# Side-chain recognition between a minibinder and a bacterial phosphoesterase

The target was a bacterial phosphoesterase with this sequence: MSKWIIVSDNHTESGVLYQIYEMHPDADVYLHLGDSEFAYDDTELSLFNRVKGNCDFYPEFENEAVAKYNDVKAFYTHGHLYQVNRTRDLLAEKGLELGCLFAFYGHTHVAKYEYINGVHVINPGSISQSRSSMEETYAEVIIDDQTLHGTINFKNRHHETISHTTF

The starting minibinder had this sequence: MIERVRADPEGRVLYDRLEAAAAQLRATRDGQLAAADNETMIRTRKQLHRLLGPERFRQFFYEFKDRQARIRRALQ

Predicted starting complex, target first:
Amino acid sequence: MSKWIIVSDNHTESGVLYQIYEMHPDADVYLHLGDSEFAYDDTELSLFNRVKGNCDFYPEFENEAVAKYNDVKAFYTHGHLYQVNRTRDLLAEKGLELGCLFAFYGHTHVAKYEYINGVHVINPGSISQSRSSMEETYAEVIIDDQTLHGTINFKNRHHETISHTTF
Amino acid sequence: MIERVRADPEGRVLYDRLEAAAAQLRATRDGQLAAADNETMIRTRKQLHRLLGPERFRQFFYEFKDRQARIRRALQ
Repeated sequence: MSKWIIVSDNHTESGVLYQIYEMHPDADVYLHLGDSEFAYDDTELSLFNRVKGNCDFYPEFENEAVAKYNDVKAFYTHGHLYQVNRTRDLLAEKGLELGCLFAFYGHTHVAKYEYINGVHVINPGSISQSRSSMEETYAEVIIDDQTLHGTINFKNRHHETISHTTF
Repeated sequence: MIERVRADPEGRVLYDRLEAAAAQLRATRDGQLAAADNETMIRTRKQLHRLLGPERFRQFFYEFKDRQARIRRALQ
């Protein structure tokens, strides 16, 4: 079993990333999907592997990356370069091309799960400013690394699971 | 809490590793090299968290954060 913690779109809010880390010190992978608006070397942001959002301007941020733990690969990007407001098909296609089980994106501030062409496409929502009827969230993904089945838990700012999906 | 960590032999190794990675992150402008340094920081912090437990790690984390902020100001 592996645990992945996925957070996005905290838009200058400090402290929230540390609180997530503190609640999940046993996670195997920590990803930030962009729009922290922090410096790349910010101490709190450095708790996570991170990519560049549309509100991040430091050149050290990469636009996209692949995370791997055991034999599980995930593509992650902020999404603003992948038309995620209109479709997730381009994102899923990139994930499939790279042999990834997951494609993580942010940008929309809407927590969402979609299964597209064999790729689990997941937006953790915004931890600071939700744009949907769900409150502010991040995602906990728990994966059986042998069966590749798992659970996606959307957690609020009190670290309570408010929605979940199995796959 | 930093000085307490540095006084412990295991803590000293972990602290020196963390400080070196932080310094490299401040100096680099290459995103792929920065990613490698960040992986080192993540692993080292997990080891420190196990060594210190949650309360002492929280204190260490904020002391380290404040130290990094002071270093950045001094380099300006």

All structures and binding effects described here were predicted rather than measured, and experiments might show something different.

## Helix 3 of the binder

The first variant carried A34S, in helix 3, and computed binding went down sharply. Alanine had rested against target Y40, whereas serine found no steady partner. Nearby, binder N38 lost its packing against target S46 and R50 and its hydrogen bond to the target F48 backbone. A hydroxyl was probably a poor fit where a methyl group had met an aromatic ring.

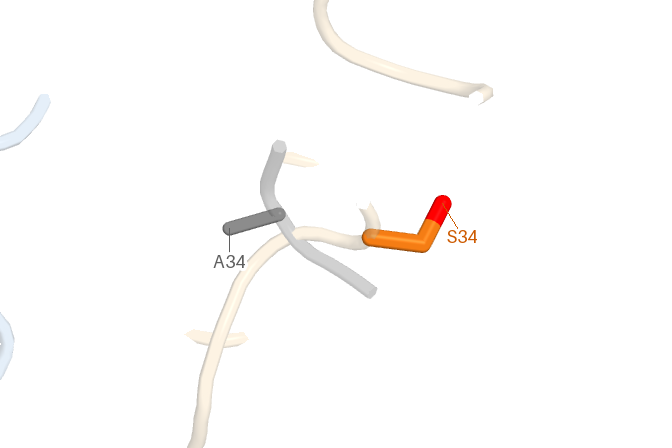
A34S, with the old binder laid onto the new pose, the old side chain gray and the new one orange; target residues, blue in close-ups, are too distant to appear. In every panel, a dashed line is a polar contact in that particular model; the discussion ignores those that don't recur across predictions.

With R45F, also in helix 3, predicted affinity rose substantially. Arginine had hydrogen-bonded to the side chain and backbone of target S46 and leaned on target L47. Phenylalanine gave up those bonds and packed against both residues, suggesting that nonpolar cover suited this patch better than a charged group did. This variant became the best design so far.

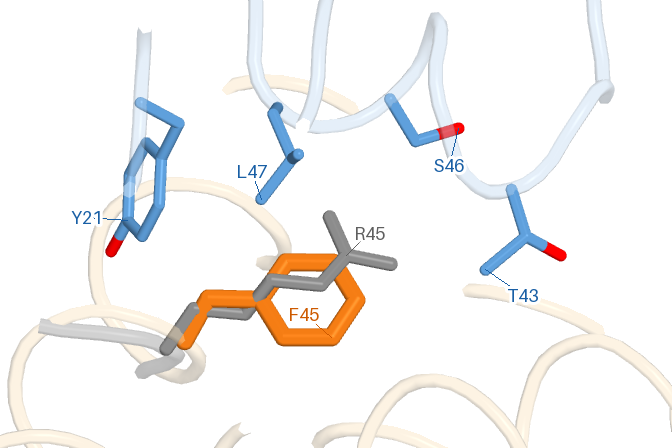
R45F with target Y21, T43, S46 and L47.

## The edges of the interface

Adding M41I/Y62K, in helices 3 and 4, left computed binding about the same. Isoleucine touched target S46 as methionine had. Lysine lost the tyrosine's contact with target Y18, while binder K65 gained a hydrogen bond to target S14 and a salt bridge to target E44. Gains may have offset the loss, and neither mutation was kept.

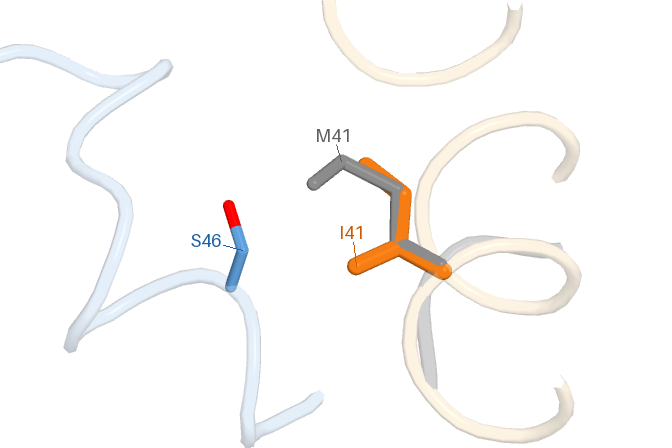
M41I beside target S46.

Q59V, in helix 4, made no appreciable difference to predicted affinity and was set aside. Neither glutamine nor valine had a steady contact with the target, which probably explained the indifference to shape and polarity.

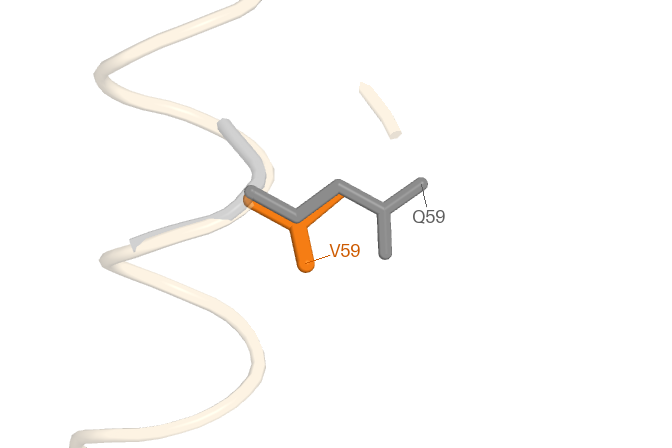
Q59V, with no target residue near enough to be drawn.

The next variant combined L25Q/R29K, in helix 2 and the following loop, and the modelled interface was about as good as before. Glutamine preserved leucine's packing against target Y40. Lysine only grazed target P59 and E60, giving up arginine's salt bridge to the latter. That bridge appeared dispensable, as ion pairs exposed to water often are. Both mutations were dropped.

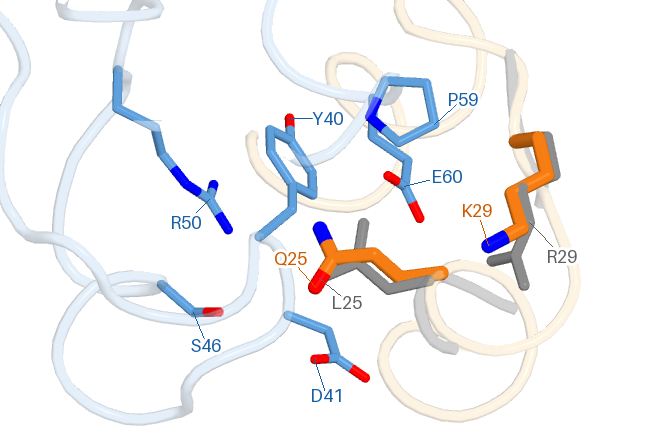
L25Q/R29K with target Y40, D41, S46, R50, P59 and E60.

## Helix 3 along target residues 46 to 49

Computed binding went up with D37A. Neither side chain touched the target steadily, so direct contacts did not explain the gain, although neighbouring binder N38 recovered its packing against target S46. Alanine may have stabilized the helix, or removing a negative charge may have eased the approach to an acidic target. D37A joined R45F in the best design so far.

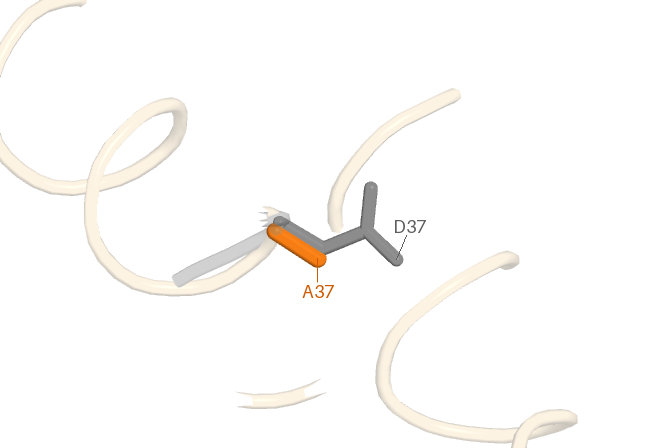
D37A, with no target residue within drawing range.

After I42E, predicted affinity held roughly level. Glutamate lay against target L47, F48 and N49, as isoleucine had, presumably using its methylene groups. Polar contacts shifted around it: the backbones of binder F45 and K46 bonded to target Y21, binder K46 switched from the backbone of target A27 to that of D28, and binder R72 lost its salt bridge to target D41. Isoleucine was retained.

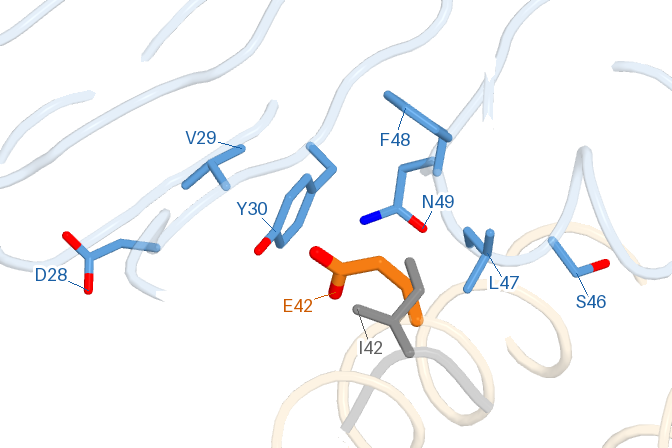
I42E among target residues including D28, Y30, L47, F48 and N49.

## The surface around target Y18 and L47

F61E, in helix 4, made the modelled interface deteriorate severely. Phenylalanine had spanned target Y18, T43, E44 and L47; with glutamate, the binder could no longer be placed reliably on the target. The likely cause was the loss of a broad nonpolar surface, perhaps compounded by a negative charge near target E44.

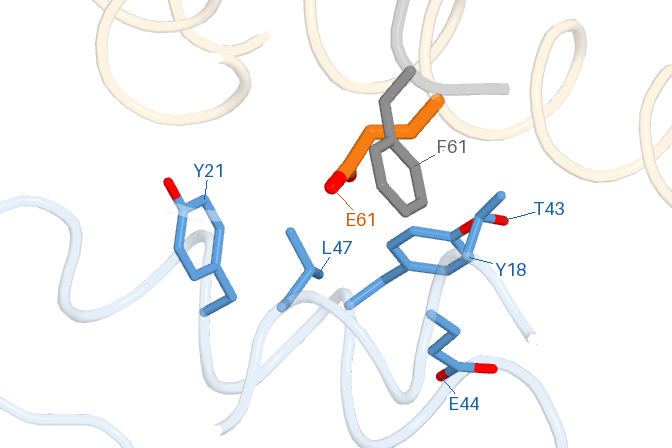
F61E with target Y18, Y21, T43, E44 and L47.

For F45L/F61S, predicted affinity fell steeply. Both phenylalanines had touched target L47, and without them no dependable binding arrangement emerged. Leucine offered less surface than a ring, and serine far less. The damage could not be divided between the mutations, although F61E had shown that a change at binder position 61 alone could be this disruptive.

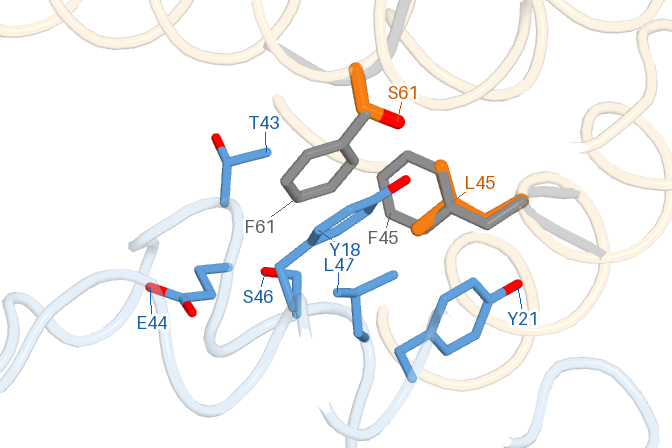
F45L/F61S laid onto the earlier design's pose, with target Y18, Y21, T43, E44, S46 and L47.

When helix 4 received F57I, computed binding went down. Phenylalanine had packed against target Y18 and Y21, but isoleucine merely brushed the first. Binder F45 picked up contacts with both tyrosines, and binder K46 with target Y21, without making up the loss. The site seemed to need the reach or flat face of a ring as well as nonpolar character, and F57 stayed.

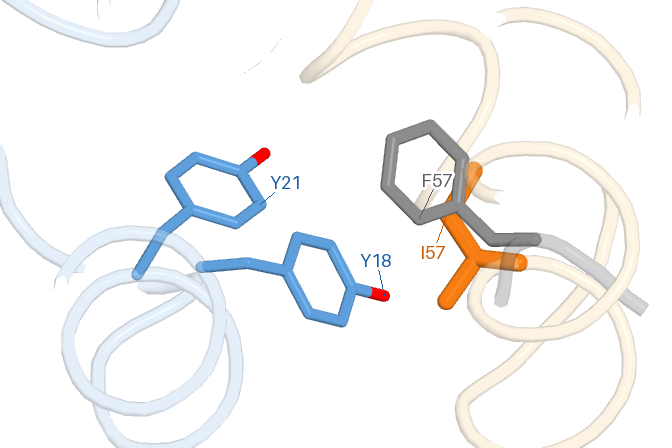
F57I beside target Y18 and Y21.

## The flanks formed by helices 2 and 3

L25Q/M41Q produced little change in predicted affinity and was not carried forward. Binder Q25 kept leucine's packing against target Y40 and D41, adding a hydrogen bond from its backbone to target Y40 and another to target S46. Binder Q41 scarcely reached that serine, on which methionine had rested. The new bonds may only have repaid the lost packing or the cost of taking polar groups out of water.

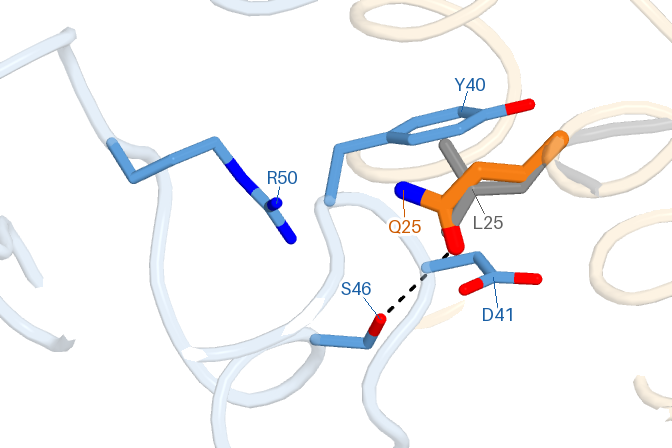
L25Q with target Y40, D41, S46 and R50.

The charge reversal E39K, in helix 3, left computed binding essentially where it was. Both side chains made only glancing contact with target N49, so their charge probably mattered little. Binder N38 lost its target F48 backbone bond and traded its earlier contacts with target S46 for a bond to that residue's backbone. Glutamate was kept.

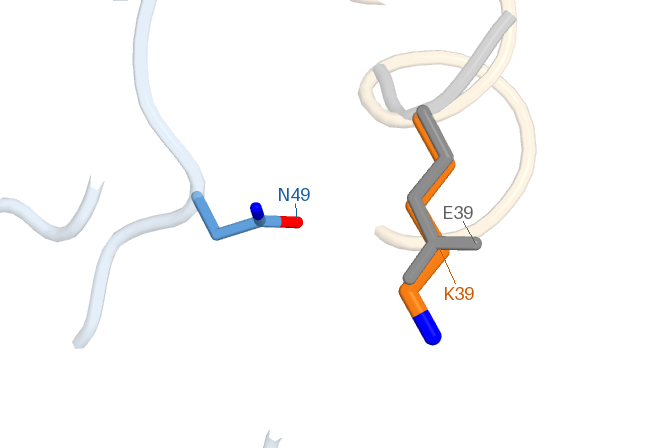
E39K beside target N49.

With H49Q, farther along helix 3, the modelled interface neither improved nor deteriorated appreciably. Glutamine maintained histidine's contact with target P25 and also reached target Y21, while binder K46 gained hydrogen bonds to target Y30 and the target P25 backbone. These added contacts brought no evident benefit, and histidine remained.

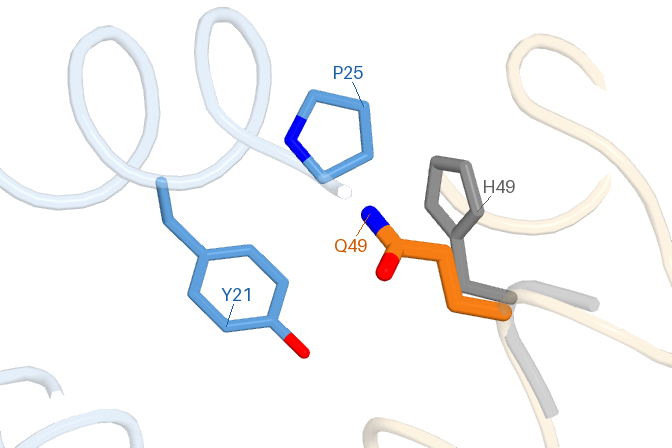
H49Q with target Y21 and P25.

Predicted affinity fell a long way with F45K/L51K, both in helix 3. Binder K45 still touched target L47 and formed hydrogen bonds to target S46 and the target T43 backbone, much like the original arginine. Position 51 had no steady target contact before or after. Replacing the ring with a charge was a plausible cause, but L51K might also have disturbed the binder's own fold. The pair was discarded.

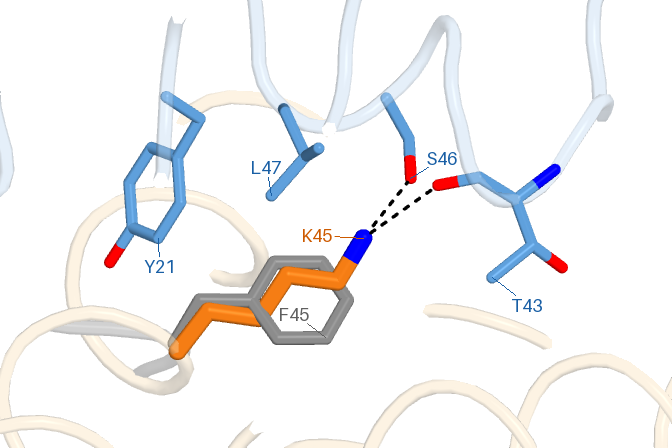
F45K with target Y21, T43, S46 and L47.

E39Q had no clear effect on computed binding and was not adopted. Glutamine, like glutamate, only skimmed target N49, and binder N38 lost its contacts with target S46 at no apparent cost. Negative, positive and neutral side chains had now fared alike at position 39.

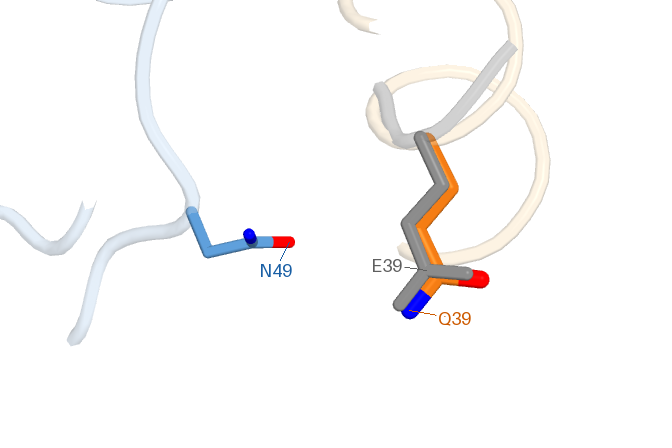
E39Q beside target N49.

## Helix 4 against target E44 and L47

The modelled interface deteriorated with F61I. Isoleucine held on to target Y18 and T43 but lost the ring's contacts with target E44 and L47, and the salt bridge from binder R58 to target E22 also disappeared. The setback was milder than with glutamate, suggesting that a smaller nonpolar group could do part of the ring's job. Phenylalanine stayed in place.

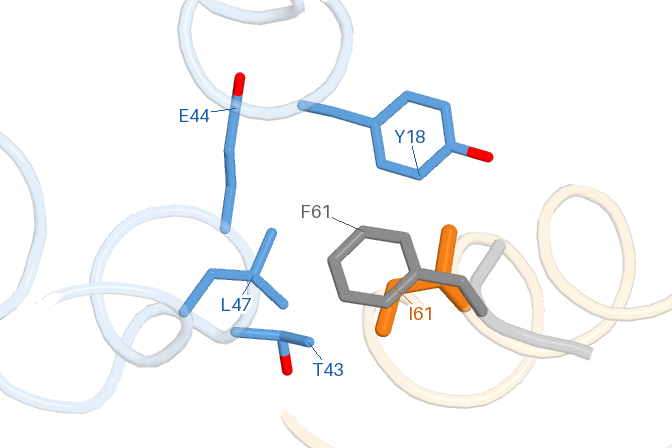
F61I with target Y18, T43, E44 and L47.

## Helix 2 and the target loop at Y40

With L25F/K46I, in helices 2 and 3, predicted affinity rose. Phenylalanine kept leucine's contacts with target Y40 and D41 and extended to target R50, whose flat cationic group could suit an aromatic partner. Isoleucine gave up lysine's hydrogen bond to the target A27 backbone and lightly touched target Y21 and Y30. Binder R26 also gained a salt bridge to target D41, and binder A34 met target F61. Both mutations entered the best design so far, their separate contributions unresolved.

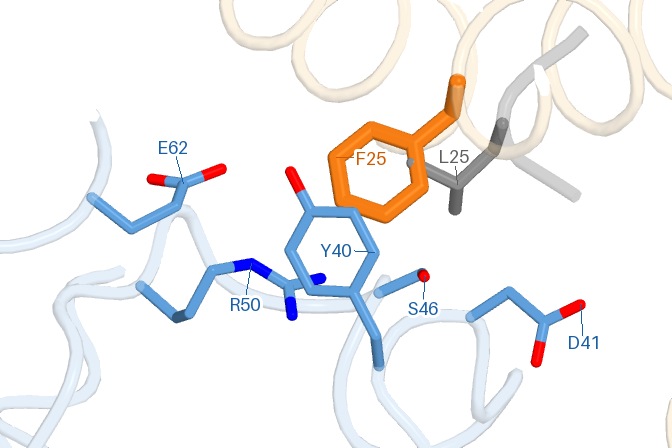
L25F with target Y40, D41, S46, R50 and E62.

The reversion F25L left I46 in place, and computed binding went down. Leucine still lay against target Y40 and D41 but no longer reached target R50, and the new contacts of binder R26 and A34 vanished. This variant isolated a benefit from F25, probably owed to its larger surface and the contacts it supported nearby. Phenylalanine was retained.

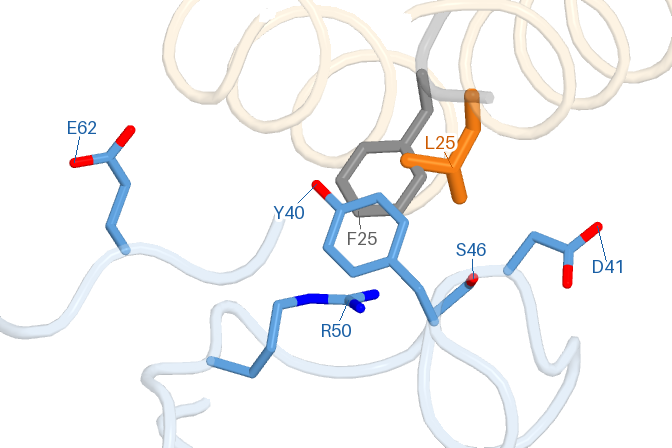
F25L with target Y40, D41, S46, R50 and E62.

## The interface as a whole

The best design overall carried L25F/D37A/R45F/K46I, and its predicted affinity was far above that of the starting design.

Its sequence was: MIERVRADPEGRVLYDRLEAAAAQFRATRDGQLAAAANETMIRTFIQLHRLLGPERFRQFFYEFKDRQARIRRALQ

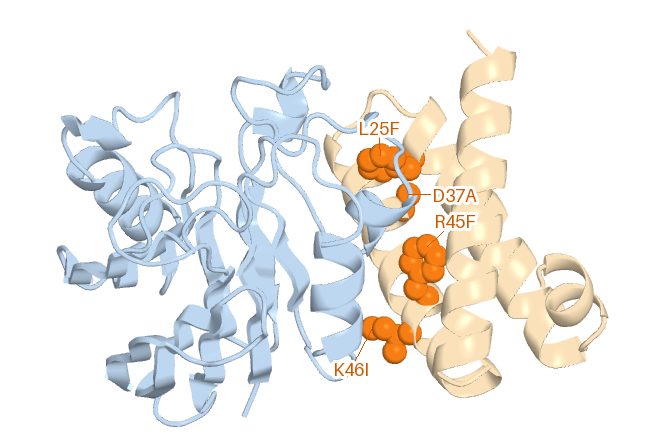
The whole final complex, with the target pale blue, the binder pale orange and the side chains that differ from the start as orange spheres.

The predictions favored aromatic side chains at four binder positions. F45, F57 and F61 together covered the target surface formed by Y18, Y21, T43, E44 and L47, while binder F25 engaged a second patch at target Y40, D41 and R50. Alanine was preferred to serine at binder position 34 and, without any steady target contact, to aspartate at position 37. The value of binder I46 by itself remained uncertain.

Binder positions 39, 42, 49 and 59 tolerated the replacements tried, as did 29, 41 and 62 in paired mutations, and extra hydrogen bonds were no reliable sign of better computed binding. The predictions argued against a hydroxyl at binder position 34, a negative charge at 61, a positive charge at 45, and smaller aliphatic side chains at 25, 57 or 61. Above all, they favored broad nonpolar rings with enough reach to touch several target residues at once.